The starting design was a 67-residue minibinder with three helices, set against an SRPBCC family protein from an Actinomycetes bacterium.

Target sequence: MTEPGSTREARTHIEASPETVYAMVSDLPRMGEWSPENRGGEWLDGATGPAVGAKFKGHNKRKGGWSTKVTVTAAEPGKELAFETGKGETRWRYRFEPSGGGVDVVESFEIVKVPGAIARSLTKVATGVPWEGREDDMQAGMEETLRRLKSAAEAGG

Starting binder sequence: NEFEDFLEDPDNRKLFIAAVRIVYDEYRKKKKRDGDGGDDGNDPEFARAIARMMIEVIEFPEFIPFI

A model of the two together, with the target as the first chain:
Amino acid sequence: MTEPGSTREARTHIEASPETVYAMVSDLPRMGEWSPENRGGEWLDGATGPAVGAKFKGHNKRKGGWSTKVTVTAAEPGKELAFETGKGETRWRYRFEPSGGGVDVVESFEIVKVPGAIARSLTKVATGVPWEGREDDMQAGMEETLRRLKSAAEAGG
Amino acid sequence: NEFEDFLEDPDNRKLFIAAVRIVYDEYRKKKKRDGDGGDDGNDPEFARAIARMMIEVIEFPEFIPFI
Repeated sequence: MTEPGSTREARTHIEASPETVYAMVSDLPRMGEWSPENRGGEWLDGATGPAVGAKFKGHNKRKGGWSTKVTVTAAEPGKELAFETGKGETRWRYRFEPSGGGVDVVESFEIVKVPGAIARSLTKVATGVPWEGREDDMQAGMEETLRRLKSAAEAGG
Repeated sequence: NEFEDFLEDPDNRKLFIAAVRIVYDEYRKKKKRDGDGGDDGNDPEFARAIARMMIEVIEFPEFIPFI
């Protein structure tokens, strides 16, 4: 059962510099290259890249489609990228920890607030997965994102 | 406005239609169960349900962000 404050994380080791992998992930318009759900998007209000306070609109597609606006809350090259939805309903973080000549990448989310009944019922319409399974669904999505990111980063070598 | 912007996206329009169906079906179940045959056009409970639905559907993406 999902409760306020629930967190999940996924991690992988990538044989590339922390700075290289950070540059790939923080270029949010490129997220569709590794995310199973996000297709990319656009920076808003004159923003041109990942800086604290920059706003980004992501376009997502699963069974249905939806778009989500986020605000960047941390943007430290080679160390941390974080962003949150609207009023902080969900928070996302990528951490980059140097390791053995490469980097350990940790992706995580926090569900700060649980939505109302109508919004919960829309989860299956949008994603194909009911709200009760969405947390596990997001876990699997993070694992796939990191797998694709690892492959892309190591191929560009 | 925010609601108009939301509806310009065809995917968001599908979410809105789904939300309307959810609210209408729940309202019909409650009214049938309670045996109330009142005027739907002026039923304040239905109006409140619609107002809540409009808020929840616009805010829905905030609770299922991208991965």

Every structure and binding outcome here was computed, and none was measured.

The binder's second and third helices lay against the target helix bearing Ile118 and Leu122. The binder's tail reached a largely hydrophobic site, where Phe66 met target Asn38, Val70 and Phe83, and Ile67 met target Trp92, Met138 and Met142.

Round 1 concerned p.Asp9Leu and p.Asp11Asn, and predicted binding worsened sharply. Binder Asp9, in a loop, had grazed target Ser67, while Asp11 in helix 2 had rested on target Gly65. The variant could not be placed reliably, so no new contacts explained the loss.

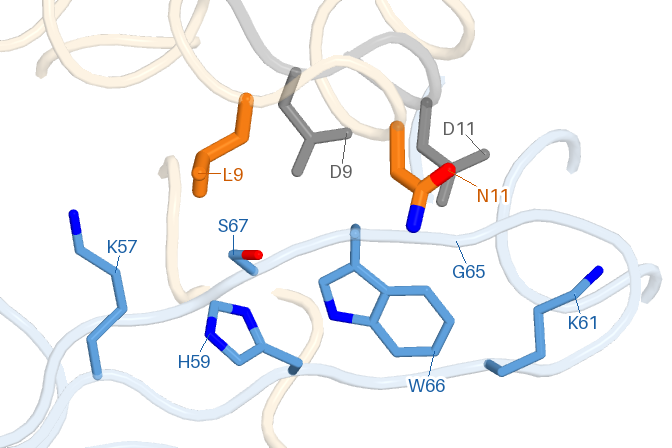
The swaps p.Asp9Leu and p.Asp11Asn near target Gly65, Trp66 and Ser67, with old side chains gray, new ones orange and target residues blue. Each close-up shows one of several predicted models, with close polar atoms joined by dashes; a bond that most other predictions lack is treated as absent in the text.

After p.Asn12Asp and p.Glu56Lys in round 2, the binder was predicted to hold on about as tightly as the incumbent, the best design so far. Asp12 in helix 2 gained hydrogen bonds to target Ser67, while Lys56 in helix 3 lost those to the backbone of target Ile118 and Ala119. Gain and loss may have cancelled, and the starting design stayed.

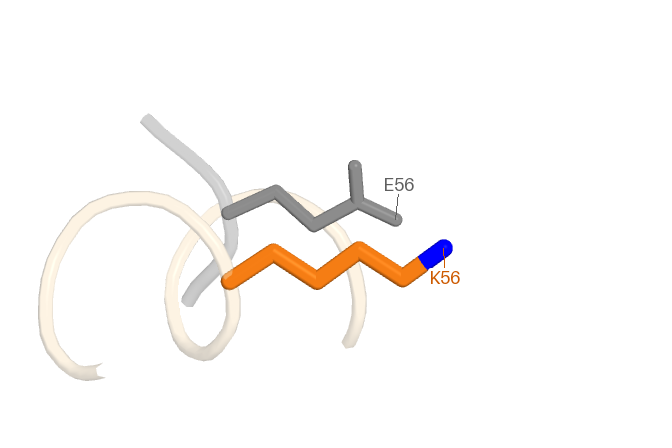
The swap p.Glu56Lys, with the old binder laid onto the new pose and no target residue close enough to draw.

In round 3, modelling of p.Asp9Ser, p.Ala19Phe and p.Ile67Gln placed the variant below the incumbent. No dependable pose emerged. Phenylalanine might have crowded target Leu122, which Ala19 had touched, and glutamine might have suited the tail's greasy site poorly, but no single swap could be blamed.

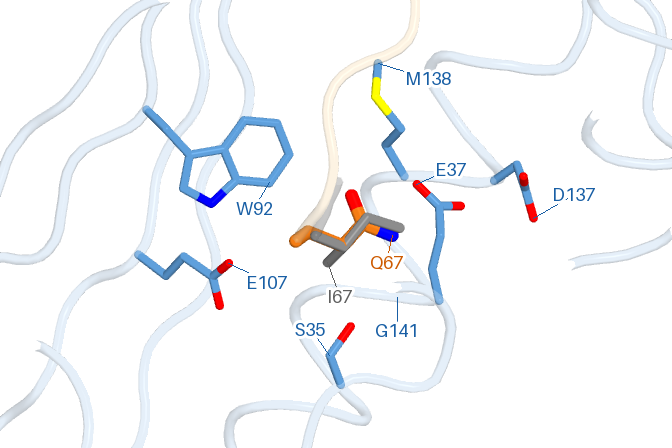
The swap p.Ile67Gln beside target Glu37, Trp92 and Met138.

Round 4 compared the p.Glu62Asn and p.Ile67Phe variant with the incumbent, and its predicted binding was better. Asn62 in helix 3 removed a negative charge beside target Glu89 and added a backbone hydrogen bond to target Thr90. Phe67 took up the patch at target Asn38, Val70 and Phe83, originally occupied by binder Phe66. Reduced repulsion and aromatic packing were both plausible causes, and both swaps were kept.

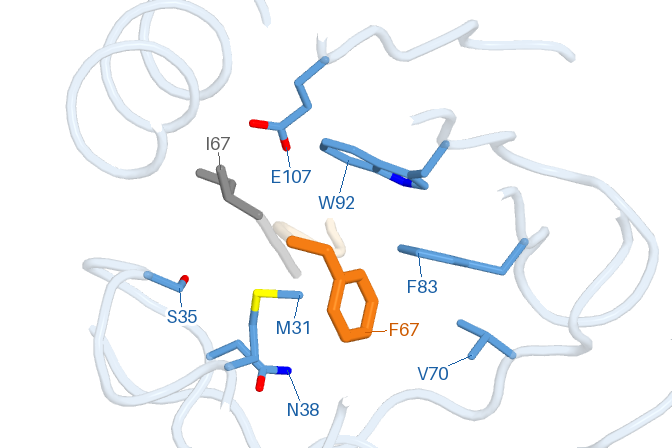
The swap p.Ile67Phe among target Asn38, Val70, Phe83 and Trp92.

Round 5 brought p.Met53His and p.Pro61Leu, and computed binding worsened. In helix 3, His53 lost methionine's contact with target Ile118. Leu61 gave up proline's packing and backbone hydrogen bond with target Thr68 and only brushed target Leu122. Either loss could have mattered.

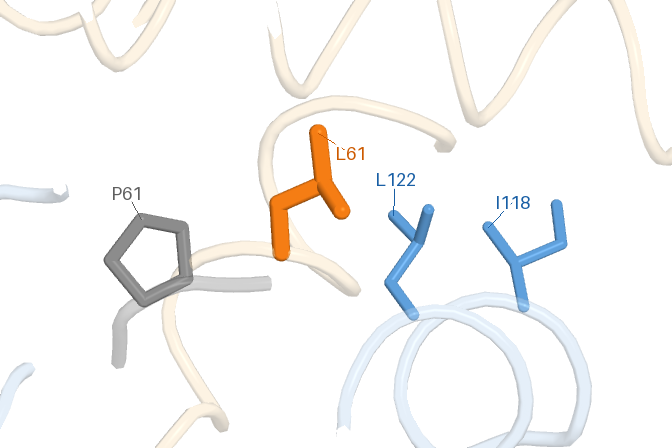
The swap p.Pro61Leu near target Ile118 and Leu122, with the old binder laid onto the new pose.

After p.Glu59Gln and p.Pro65Ala in round 6, the binder was expected to grip more tightly than the incumbent. Binder position 59 had no lasting contact in either form. Ala65 still touched target Thr68, and neighboring Phe66 gained a backbone hydrogen bond to target Asn38. Removing proline may have let the tail settle, although the change in charge could also have helped. Both swaps went forward.

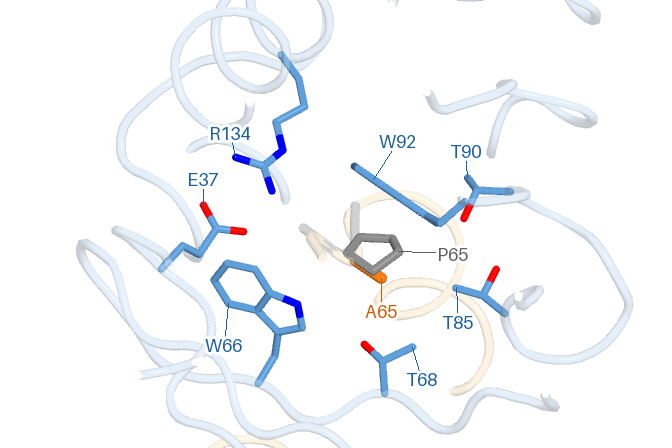
The swap p.Pro65Ala near target Thr68, Thr85 and Trp92.

In round 7, prediction put the p.Asp9Tyr, p.Arg52Gln and p.Ile64Lys variant far below the incumbent. Ile64 had nestled against target Trp66 and Trp131. Lysine lost the latter contact and a backbone hydrogen bond to target Arg134, and brought its positive charge near that arginine, a likely penalty. However, Tyr9 also lost a hydrogen bond to target Ser67, while Gln52 remained peripheral.

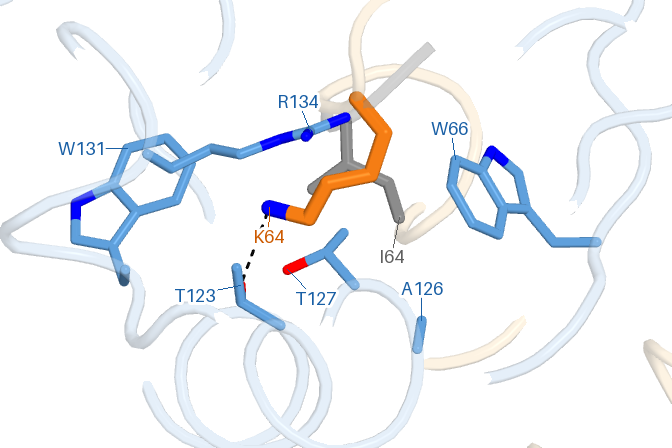
The swap p.Ile64Lys among target Trp66, Thr123, Trp131 and Arg134.

Round 8 weighed p.Glu26Phe with p.Phe63Ile against the incumbent, and modelled binding was about equivalent. Binder position 26 stayed clear of the target. Ile63 retained target Glu89 and Pro115 and traded target Lys113 and Val114 for Trp131, suggesting that a smaller hydrophobic group could serve here. Neither swap was adopted from this round.

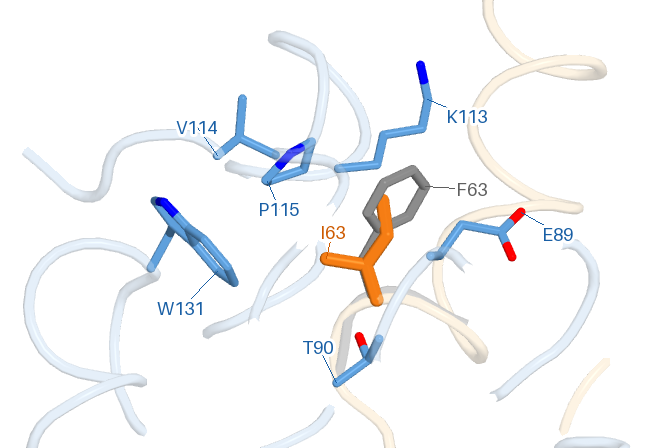
The swap p.Phe63Ile beside target Glu89, Pro115 and Trp131.

Round 9 concerned p.Val57Ser and p.Phe66Ser, and predicted binding worsened. In the incumbent, Phe66 covered a broad target surface including Trp92, Met138 and Met142, whereas serine engaged only target Glu37. In helix 3, Ser57 met target Ile118, and binder Glu56 lost its hydrogen bonds to the target backbone. Either region could have been responsible.

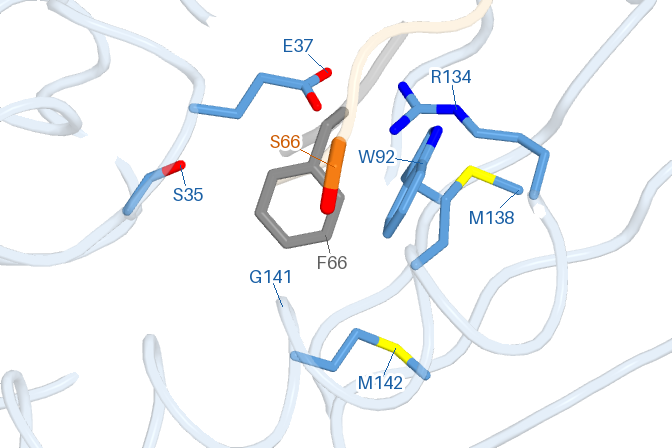
The swap p.Phe66Ser near target Glu37, Trp92, Met138 and Met142.

After p.Pro61Ala, p.Phe63Ile and p.Phe66Ser in round 10, the binder was predicted to hold on more tightly than the incumbent, and all three were kept. Ala61 made its backbone hydrogen bond to target Trp66 instead of Thr68. Ile63 added target Trp131 to phenylalanine's contacts, and the Ser66 backbone bonded to target Asn38 and Asn60. Two of these swaps had appeared earlier without a gain, so their value probably depended on their company.

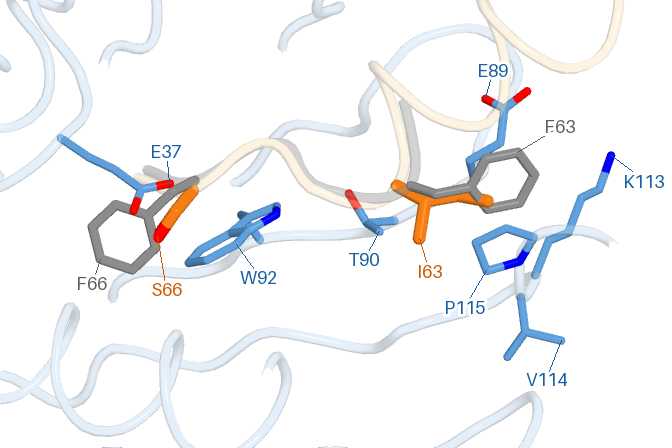
The swaps p.Phe66Ser and p.Phe63Ile with target Glu37, Glu89, Trp92 and Pro115.

In round 11, modelling of p.Asp9Glu, p.Gln59Thr and p.Phe60Met placed the variant below the incumbent. Glu9 formed a salt bridge with target Lys57 but also approached the like-charged target Glu42. Thr59 scarcely reached target Glu89, and Met60 lost the ring's contacts with target Pro115 and Thr123. Thinner packing along helix 3 may have outweighed the new bridge.

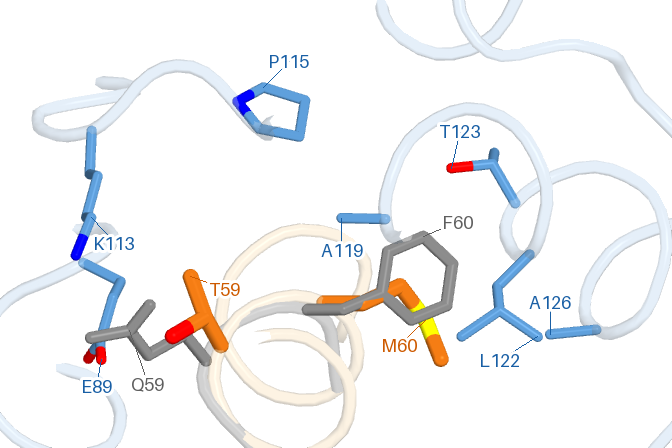
The swaps p.Phe60Met and p.Gln59Thr near target Glu89, Pro115, Leu122 and Thr123.

Round 12 set the p.Glu26Phe and p.Val57Ser variant against the incumbent, and its computed binding was far worse. Phe26 made no stable contact, and Ser57 skimmed target Leu122 much as valine had, so local contacts explained little. Elsewhere, binder Ala61 lost its bond to target Trp66. Both variants carrying Ser57 had fallen behind, hinting that valine supported the binder's own fold.

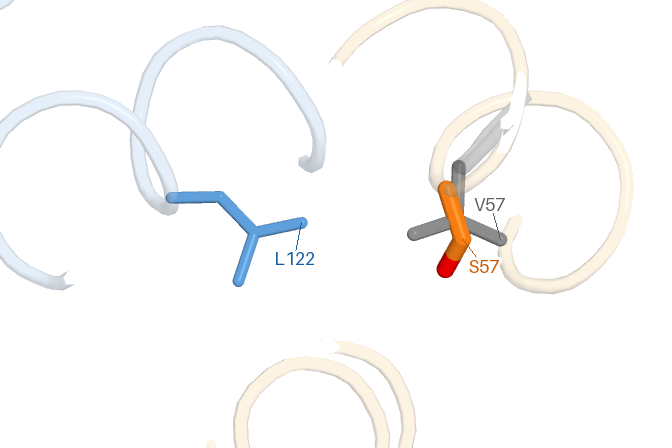
The swap p.Val57Ser beside target Leu122.

Round 13 brought p.Asn12Thr and p.Ile22Val, both in helix 2, and predicted binding worsened greatly. Thr12 kept a hydrogen bond to the backbone of target Ser67 but lost the one to its side chain. The shorter Val22 withdrew to the fringe of target Ser121 and Leu122. Side-chain reach seemed to matter at one or both positions.

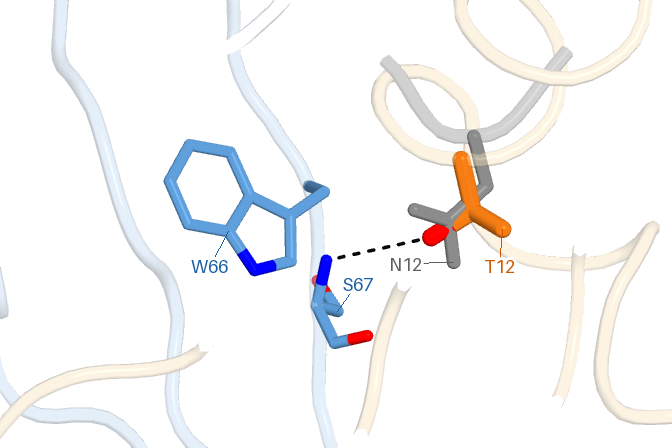
The swap p.Asn12Thr beside target Trp66 and Ser67.

After p.Asp5Asn, p.Leu15Ile and p.Ser66Leu in round 14, the binder was expected to hold on more loosely than the incumbent. Asn5 lost a faint contact with target Lys69, Ile15 added target Ala126, and Leu66 reached target Met138. However, the backbone bonds from binder position 66 to target Asn60 and from binder Ala61 to target Trp66 disappeared. The extra hydrophobic contact apparently did not compensate.

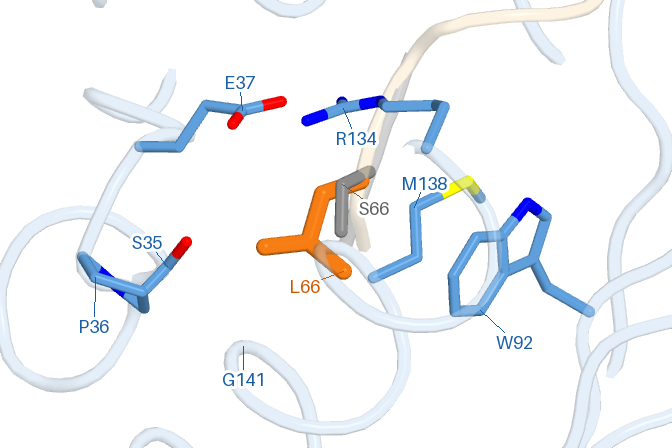
The swap p.Ser66Leu among target Pro36, Glu37, Trp92 and Met138.

In round 15, prediction placed p.Ile64Asn with p.Phe67Tyr roughly level with the incumbent, which stayed. Asn64 remained against target Trp66 and added a hydrogen bond to target Arg134. Tyr67 kept a ring against target Val70, Phe83 and Trp92 and extended to target Met31 and Phe56. Both sites appeared to tolerate an uncharged polar group.

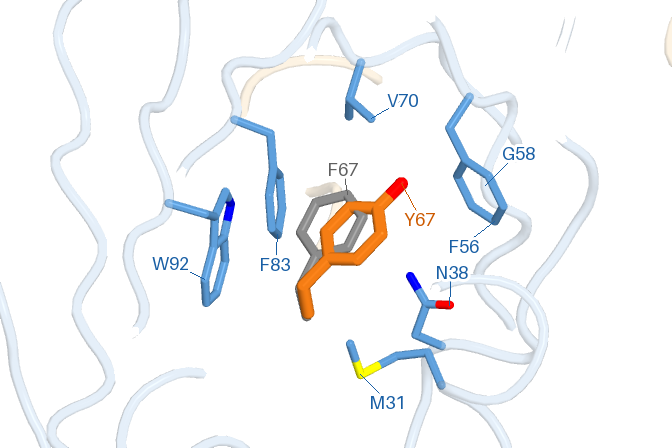
The swap p.Phe67Tyr among target Met31, Phe56, Val70, Phe83 and Trp92.

Round 16 compared the p.Glu56Lys and p.Phe67Ala variant with the incumbent, and its modelled binding was worse. Ala67 lost target Asn38, Val70 and Thr85, along with the backbone bond to target Tyr94. Lys56 gave up only a marginal contact with target Ala119, so the missing ring was the likelier cause.

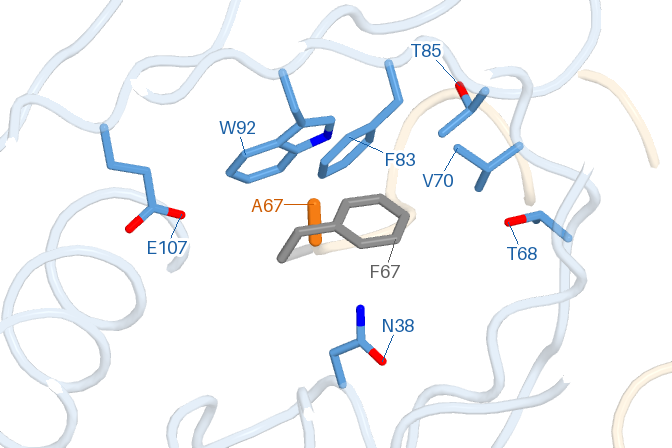
The swap p.Phe67Ala near target Asn38, Val70, Phe83 and Trp92.

The best design overall came from round 10 and was predicted to bind far better than the start. It carried p.Glu59Gln, p.Pro61Ala, p.Glu62Asn, p.Phe63Ile, p.Pro65Ala, p.Phe66Ser and p.Ile67Phe.

Final binder sequence: NEFEDFLEDPDNRKLFIAAVRIVYDEYRKKKKRDGDGGDDGNDPEFARAIARMMIEVIQFANIIASF

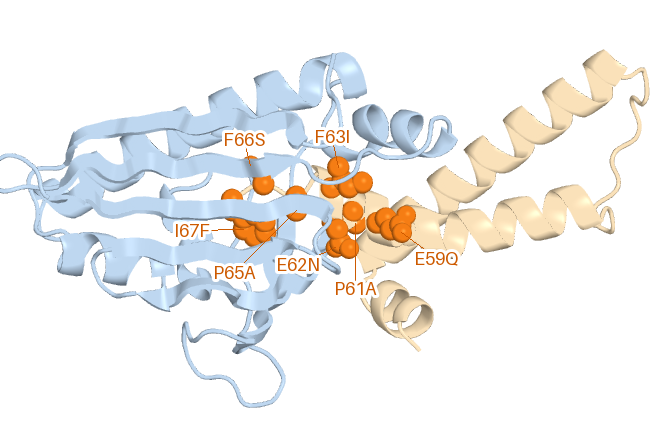
The final complex, with the target pale blue, the binder pale orange and side chains that differ from the start as orange spheres.

The predictions favored an interface carried by binder positions 60 to 67, although swaps always came in groups and each preference remained an inference. They favored an aromatic ring at 67 against target Val70, Phe83 and Trp92, phenylalanine at 60 against the target helix, a hydrophobic group at 63 beside target Pro115, and a neutral residue at 62 beside target Glu89. Small residues at binder positions 61, 65 and 66 did well together, with backbone hydrogen bonds from 61 and 66. Support came from binder Asp9 and Asn12, bonding to target Ser67, and from hydrophobic binder Ile22 and Met53 on the target helix. The predictions argued against lysine at binder position 64 near target Arg134, serine in place of binder Val57, and trimming binder Asn12, Ile22, Phe60 or Phe67.